Computed variants of a nanobody against a bacterial Lon N-terminal domain

The target is the Lon N-terminal domain-containing protein from Saccharospirillum.

Target sequence: MPESRVRADERCALFPLDALLLPDATLPLQIFEPRYLMMVSRCMREDDGFVVLLGEPEPGHKVIGCWGKIIDFGQLDNGLLGITVAGLCRVQVSDVDKDATGLWWGSVQPLEEIAADEHAVADWQQHYQPLLEALLDHPYLANQVGIDLQRPLSALHQLMGWLPLERRMKQRLLDENDLVERCVQLDRMLSDMAGVDV

Starting nanobody sequence: QVQLVESGGGLVQAGASLRLSCAASGSFSFNGNQVVGWYRQAPGKQRELVAAIDSQAPGANYADSVKGRFTISRDRAKNMVYLQMNSLKPEDTAVYYCNFNVYGWGKDKNSWGQGTQVTVSS

Predicted starting complex, target first:
Amino acid sequence: MPESRVRADERCALFPLDALLLPDATLPLQIFEPRYLMMVSRCMREDDGFVVLLGEPEPGHKVIGCWGKIIDFGQLDNGLLGITVAGLCRVQVSDVDKDATGLWWGSVQPLEEIAADEHAVADWQQHYQPLLEALLDHPYLANQVGIDLQRPLSALHQLMGWLPLERRMKQRLLDENDLVERCVQLDRMLSDMAGVDV
Amino acid sequence: QVQLVESGGGLVQAGASLRLSCAASGSFSFNGNQVVGWYRQAPGKQRELVAAIDSQAPGANYADSVKGRFTISRDRAKNMVYLQMNSLKPEDTAVYYCNFNVYGWGKDKNSWGQGTQVTVSS
């Protein structure tokens, strides 16, 4: 079985993004900055991962991110490097600093997840079925959303990554260790957004 | 269909400024996994990246030859992308293209505009 967890106290490269990655979901990225091209090259050469963060870290503070590995790559028609990152483990990040290239690094502690109740997950997938179907039927995104309805936990985490949530909302979902509660929080967020009409 | 229309090109003297605009119609929201960029192609040369904004990453990236002189920006509400070009040089003479790219699962979907000519005379 391939190792899917980072070791406690390991130093990991950090990739600050405005994108949410959760375990069992994927994140397609286009890489063009030299520091991140070097990071990707190192990760592929060493069979290593990196942490996706929501925004830049602050020295002296701890933050939760998602550690992941590159599972696919290629040159895109626009000339940029495309990669697909698989989310493997939520991590707490501390002791952050920059190296000479401007790449952030931090010490990581893997976080535990509450085991998902299969019936509750299935119920939440049904609750979110209209959104899942809208993405799967999307005229431009359908083949790029990475949603597999046969894997309900992955599908729900993938949905959360595609929704246009504010960064603070994304961070609250990432901070939660319980998928069922994560679905409850998302439902509240979407209800609040619908209630803010002009 | 996503359609891109560039505007703002023209003939200017070295040292002048121009602002290019790219209007997207029928496009998706600029939230999510999308890259918008400006490319240029001079006669007899390959098309090269000038500047790009990733919807997921903070900041913008620039070719070394334009860093400090050009600024890419976006207006999400209007689905507009801009390229402010300052301190123009004859070497900046090219057709400038807007590109919109959505990537996933090893494939991308690209839209290219028709281009706008920028000519910088000495």

Every structure and every effect described here is computed by a structure prediction model, not measured, and real binding may differ.

The first variant carries the mutation Pro58 to Leu, in CDR2 of the nanobody (residues are numbered straight along the chain, not by an antibody scheme). It is predicted to bind far more tightly than the starting design and becomes the best design so far. The starting design has no dependable predicted placement on the target, so Pro58 has no contacts to compare. Leu58 settles against the target's Pro16, Leu17, Asp18 and Gly55. Leucine's longer, more flexible nonpolar side chain probably suits this largely nonpolar patch better than proline's compact ring.

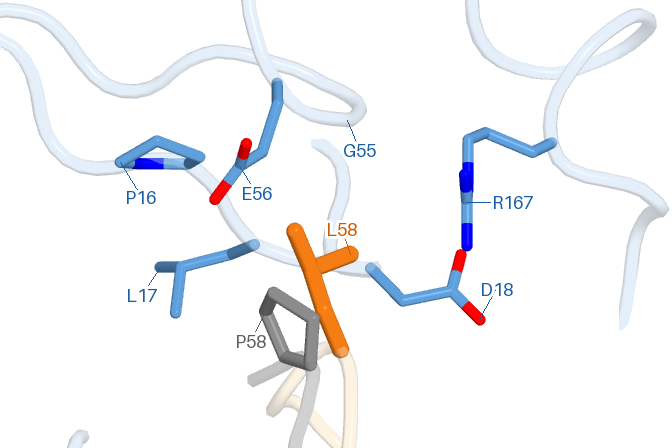
Pro58 to Leu, with the old side chain in gray, the new one in orange and target residues, including Pro16, Leu17, Asp18 and Gly55, in blue. Only one of the repeated predictions is pictured each time, with dashes for its possible hydrogen bonds; the text follows the consensus of the predictions, so the two can differ.

The next variant changes Asn33 to Asp, in CDR1. It is expected to hurt binding badly, so the best design so far stands. Asn33 sits against the target's Pro28 and Trp162; with Asp33, the model no longer places the nanobody reliably. A likely reason is that a negative charge gains little beside these two nonpolar residues in this arrangement.

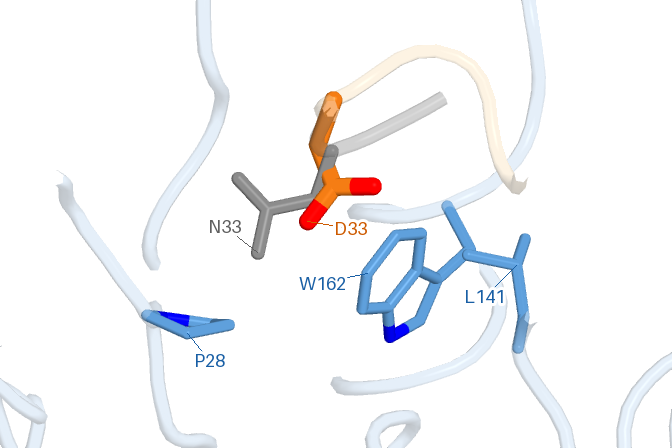
Asn33 to Asp, with the variant laid onto the earlier design's pose, near target residues Pro28, Leu141 and Trp162.

Two CDR3 mutations come together next, Phe100 to Leu and Gly104 to Leu. The variant is predicted to bind more weakly and is set aside. Residue 100 makes no lasting contact with the target in either form. Gly104 only grazes Pro28, Asn143 and Gln144, whereas Leu104 rests on Leu141, Gln144 and Trp162. The nanobody's Lys109 also gains a side-chain hydrogen bond to the backbone of Tyr140. Against that, Val102 loses Gln144, Trp105 loses Ile71, and the hydrogen bond from Gly106's backbone to Asp72 disappears. Bulk at position 104 may disturb its loop neighbors, though the pair cannot be separated.

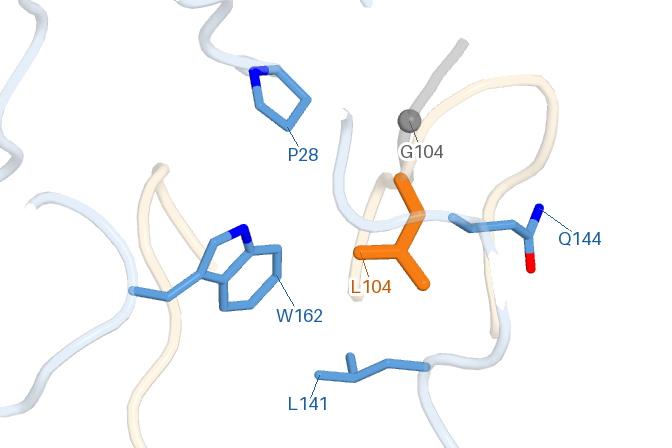
Gly104 to Leu, near target residues Pro28, Leu141, Gln144 and Trp162.

Asn31 to Phe in CDR1 is then paired with Lys107 to Arg in CDR3. Predicted binding is essentially unchanged, and the pair is not carried forward. Asn31 and Lys107 have no stable target contacts in the best design so far. Phe31 lies against the target's Leu135, His138 and Leu141, and Arg107 lightly meets Gln144, while the nanobody's Trp105 gives up Thr84. The added aromatic contact seems to bring no net gain.

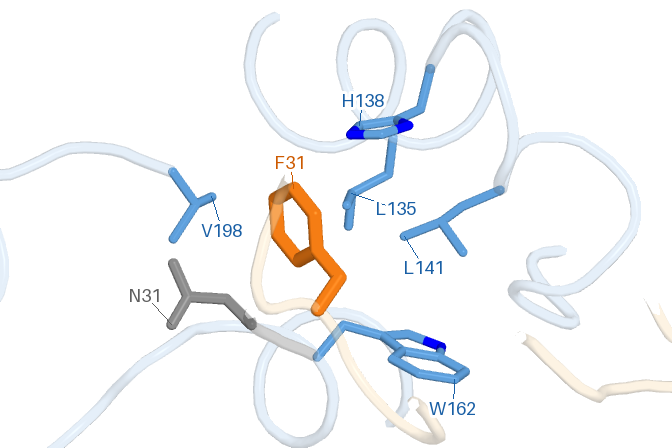
Asn31 to Phe, with the old nanobody laid onto the new pose, near target residues Leu135, His138, Leu141 and Trp162.

Another variant joins Asn61 to Ser in CDR2 with Tyr103 to Val in CDR3. It is predicted to bind far more weakly, and the best design so far is kept. Residue 61 touches the target's Phe32 in both forms. Tyr103, however, lies across Pro28, Gln30, Leu76, Gly82 and Ile83, and Val103 keeps none of these, only brushing Gln144. The whole nanobody shifts: Asn31, Asn33 and Val35 pick up Trp162, Leu29 and Leu80, but Gln56 loses Ala19 and a backbone-to-backbone hydrogen bond with Asp18. Valine is probably too small, and lacks the aromatic ring, to cover what tyrosine covers.

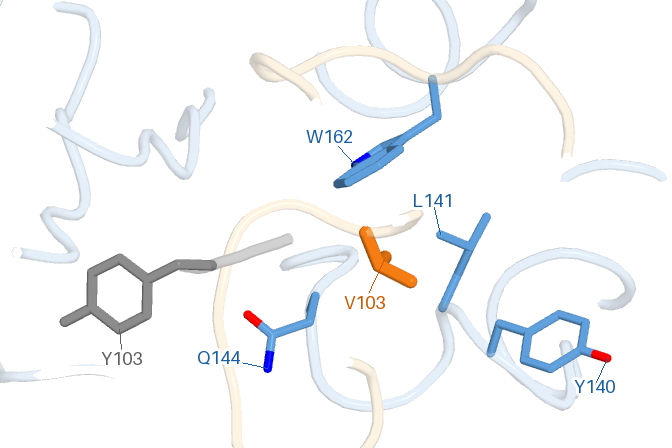
Tyr103 to Val, with the old nanobody laid onto the new pose, near target residues Tyr140, Leu141, Gln144 and Trp162.

Gly32 to Asn in CDR1 is combined with Gly106 to Lys in CDR3. This is expected to hurt binding severely, and it is dropped. Gly32's slight contact with the target's Trp162 is lost. At position 106, a backbone hydrogen bond to Asp72 gives way to a salt bridge with the same residue, plus a backbone hydrogen bond to Gln144. Yet the pose moves, and the side chains of Tyr39 and Gln56 lose hydrogen bonds to the backbones of Asn78 and Pro28. The new charge pairing apparently does not repay the disruption, whichever mutation causes it.

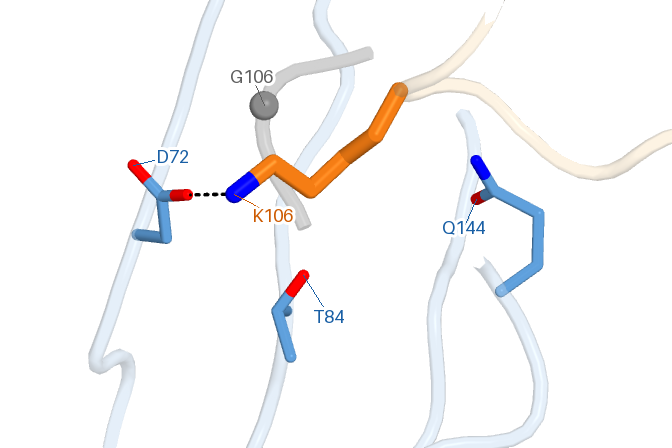
Gly106 to Lys, near target residues Asp72, Thr84 and Gln144.

Next come Ser27 to Thr in CDR1 and Asn110 to Phe in CDR3. Together they are predicted to diminish binding greatly, so neither is kept. Ser27 makes slight contact with the target's Tyr140, and Asn110 rests on Asp77. In the variant, neither residue has a dependable position. Phenylalanine may be too large for the place asparagine occupies, but this pair alone cannot show which mutation matters.

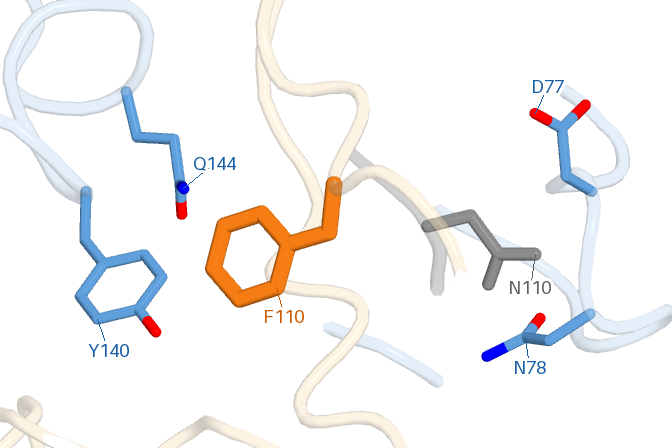
Asn110 to Phe, near target residues Asp77, Asn78, Tyr140 and Gln144.

Asn110 to Arg tests that CDR3 position by itself. It too is predicted to bind far more weakly, leaving the best design so far in place. Arginine's positive charge might be expected to welcome the target's Asp77, which Asn110 touches, but the model finds no reliable placement. Size is a plausible common problem, since arginine and phenylalanine are both much bulkier than asparagine.

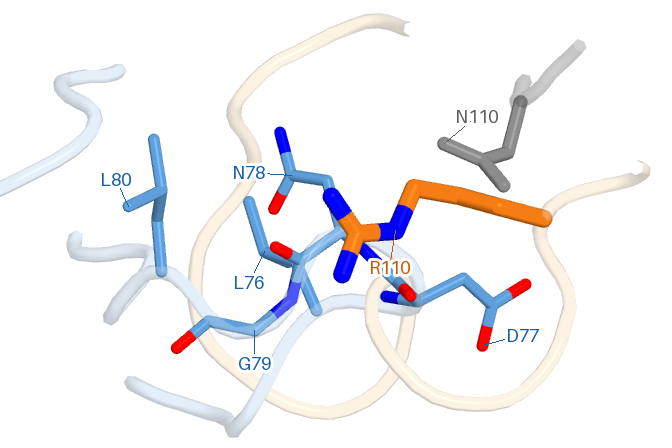
Asn110 to Arg, with the variant laid onto the earlier design's pose, near target residues Leu76, Asp77, Asn78 and Leu80.

Two further CDR3 mutations, Asn99 to Leu and Lys109 to Arg, are made together. Binding is expected to suffer heavily, and the variant is rejected. Asn99 has only a faint contact with the target's Asn78, and Lys109 only faint ones with Pro139 and Tyr140. The predicted placement is lost all the same. Such small contacts do not explain so large an effect.

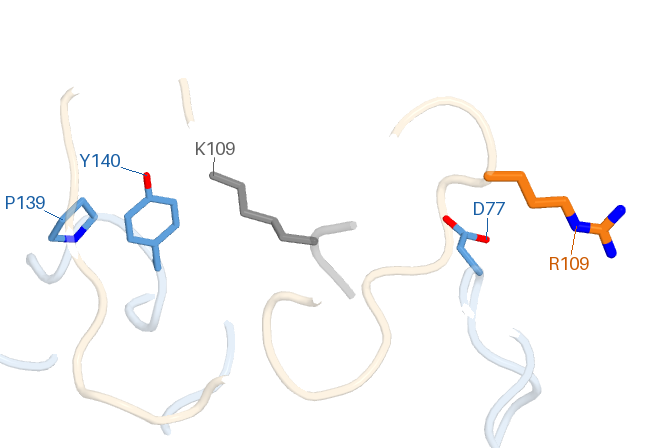
Lys109 to Arg, with the variant laid onto the earlier design's pose, near target residues Asp77, Pro139 and Tyr140.

Asn33 to Asp returns, now alongside Tyr103 to Leu. The variant is predicted to bind far more weakly and is not adopted. Asn33's contacts with the target's Pro28 and Trp162, and Tyr103's broad contact from Pro28 to Ile83, no longer have a trustworthy counterpart. Asp33 alone has already had this effect on the same design, so the result says little about Leu103.

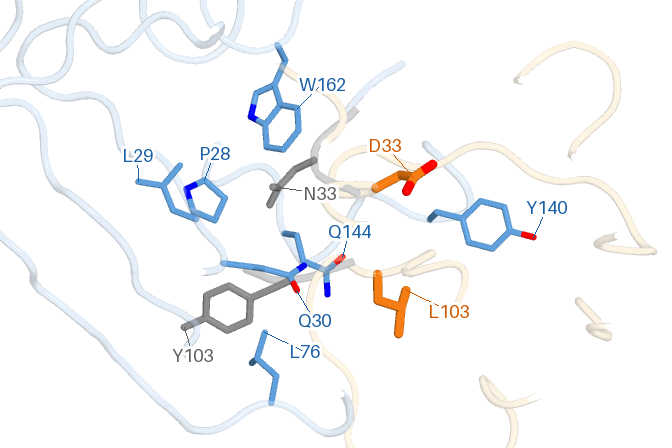
Asn33 to Asp and Tyr103 to Leu, with the variant laid onto the earlier design's pose, near target residues Pro28, Gln30, Leu76 and Trp162.

Ser29 to Phe in CDR1 is joined with Tyr103 to Trp in CDR3. The pair is predicted to boost binding and becomes the best design so far. Phe29 makes no lasting target contact here. Trp103 keeps all of tyrosine's neighbors, adds Phe73, and forms a side-chain hydrogen bond to the backbone of Ile83 and a backbone hydrogen bond to Gln144. Nearby, Phe30 now meets Tyr140 and Leu141, while Asn101 loses a hydrogen bond to Gln30. Tryptophan's larger aromatic surface probably helps, but Phe29's share is unknown.

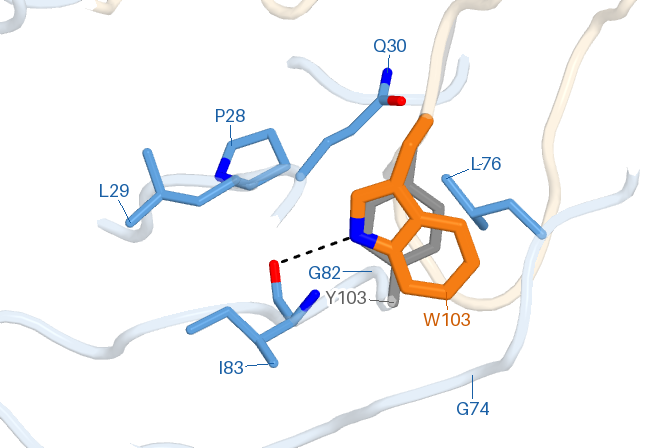
Tyr103 to Trp, near target residues Pro28, Gln30, Leu76, Gly82 and Ile83.

On this new background, Asn33 to Asp appears with Asp108 to Glu in CDR3. The variant is predicted to bind more tightly, and both mutations are carried forward. Asn33 lies on the target's Pro28 and Leu29, with a backbone hydrogen bond to Gln144. Asp33 instead meets Leu29 and Gln30, with one hydrogen bond from its backbone to Gln30 and another from its side chain to Gln30's backbone. Glu108 keeps its side-chain hydrogen bond to the backbone of Asp77, despite the like charge nearby. Asp33 may be tolerated now because it has polar partners, though the pair shares the credit.

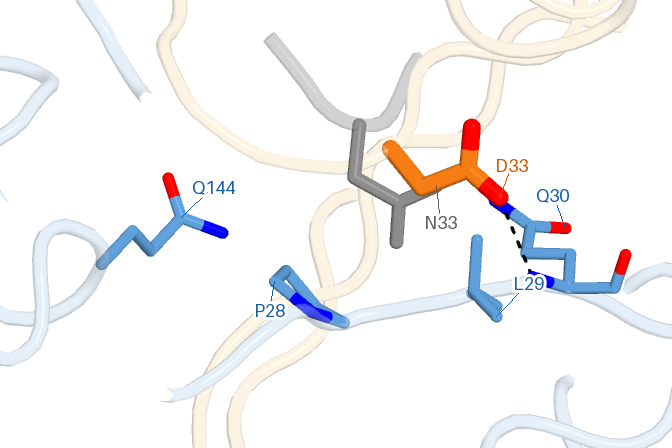
Asn33 to Asp, near target residues Pro28, Leu29, Gln30 and Gln144.

Phe30 to Leu in CDR1 is tried with Trp103 to Phe in CDR3. The result is expected to hurt binding, and the best design so far remains. Leu30 exchanges the target's Tyr140 for His138 and Leu141. Phe103 still covers Pro28, Gln30, Leu76 and Gly82, and touches Ile83, but the hydrogen bond to Ile83's backbone is gone. Phenylalanine's side chain cannot form that bond, which may account for part of the loss.

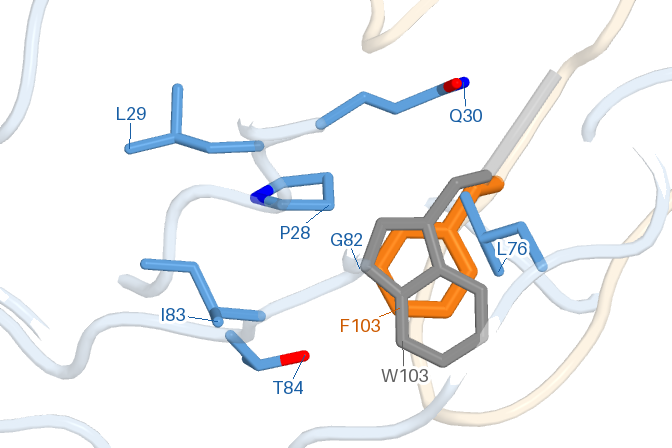
Trp103 to Phe, near target residues Pro28, Gln30, Leu76, Gly82 and Ile83.

Ser27 to Trp, in CDR1, is made alone. Predicted binding stays about level, so the mutation is not adopted. Ser27 both touches the target's Tyr140 and hydrogen-bonds to it; Trp27 keeps the contact without the hydrogen bond. Greater aromatic contact may roughly offset the lost polar one.

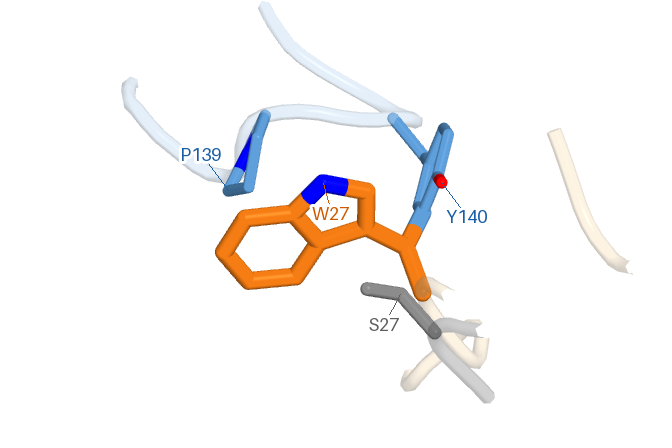
Ser27 to Trp, near target residues Pro139 and Tyr140.

Ala52 to Thr, in CDR2, is also made alone. It is predicted to bind more weakly and is left out. Ala52 sits against the target's Phe32, and Thr52 loses that contact. Asp33 gains Pro28 and Trp162, but Asn31 lets go of Leu141 and Trp162. Threonine's extra bulk and polarity probably fit poorly beside the phenylalanine.

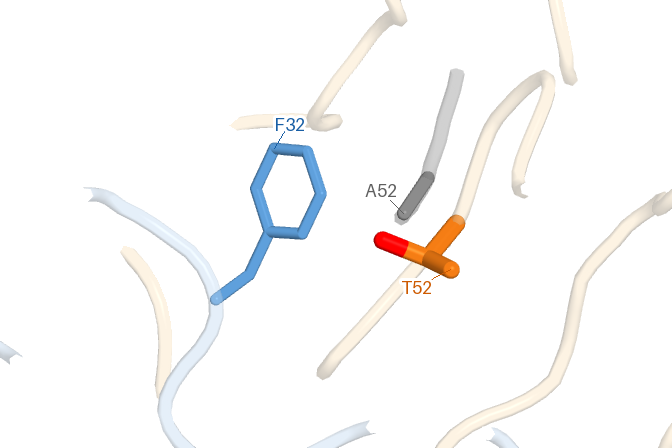
Ala52 to Thr, near target residue Phe32.

The overall best is therefore the variant with Leu58, Phe29, Trp103, Asp33 and Glu108, predicted to bind far more tightly than the starting design.

Final nanobody sequence: QVQLVESGGGLVQAGASLRLSCAASGSFFFNGDQVVGWYRQAPGKQRELVAAIDSQALGANYADSVKGRFTISRDRAKNMVYLQMNSLKPEDTAVYYCNFNVWGWGKEKNSWGQGTQVTVSS

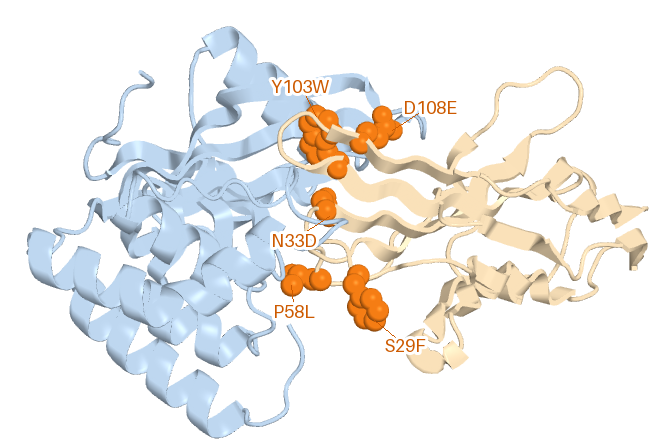
The whole final complex, with the target in pale blue, the nanobody in pale orange and the side chains that differ from the start as orange spheres.

For this target, the predictions favor a nonpolar side chain at position 58, where leucine alone brings a large gain beside Pro16 and Leu17. They favor a broad aromatic at 103, ideally tryptophan, which can cover Pro28, Gln30, Leu76 and Gly82 and also hydrogen-bond to Ile83's backbone; the smaller replacements there all came with other mutations, so their cost is less certain. Position 52 is best kept small and nonpolar against Phe32, and position 110 is best left as asparagine beside Asp77, since arginine alone is predicted to be very costly. Aspartate at 33 depends on context: harmful in the earlier design, it appears in a better one once Phe29 and Trp103 are present and Gln30 offers hydrogen bonds, with Glu108 arriving alongside it. Position 27 tolerates either serine or tryptophan against Tyr140. What to avoid is bulk or charge added for a single attractive contact, such as a salt bridge to Asp72, if the rest of the interface may shift as a result.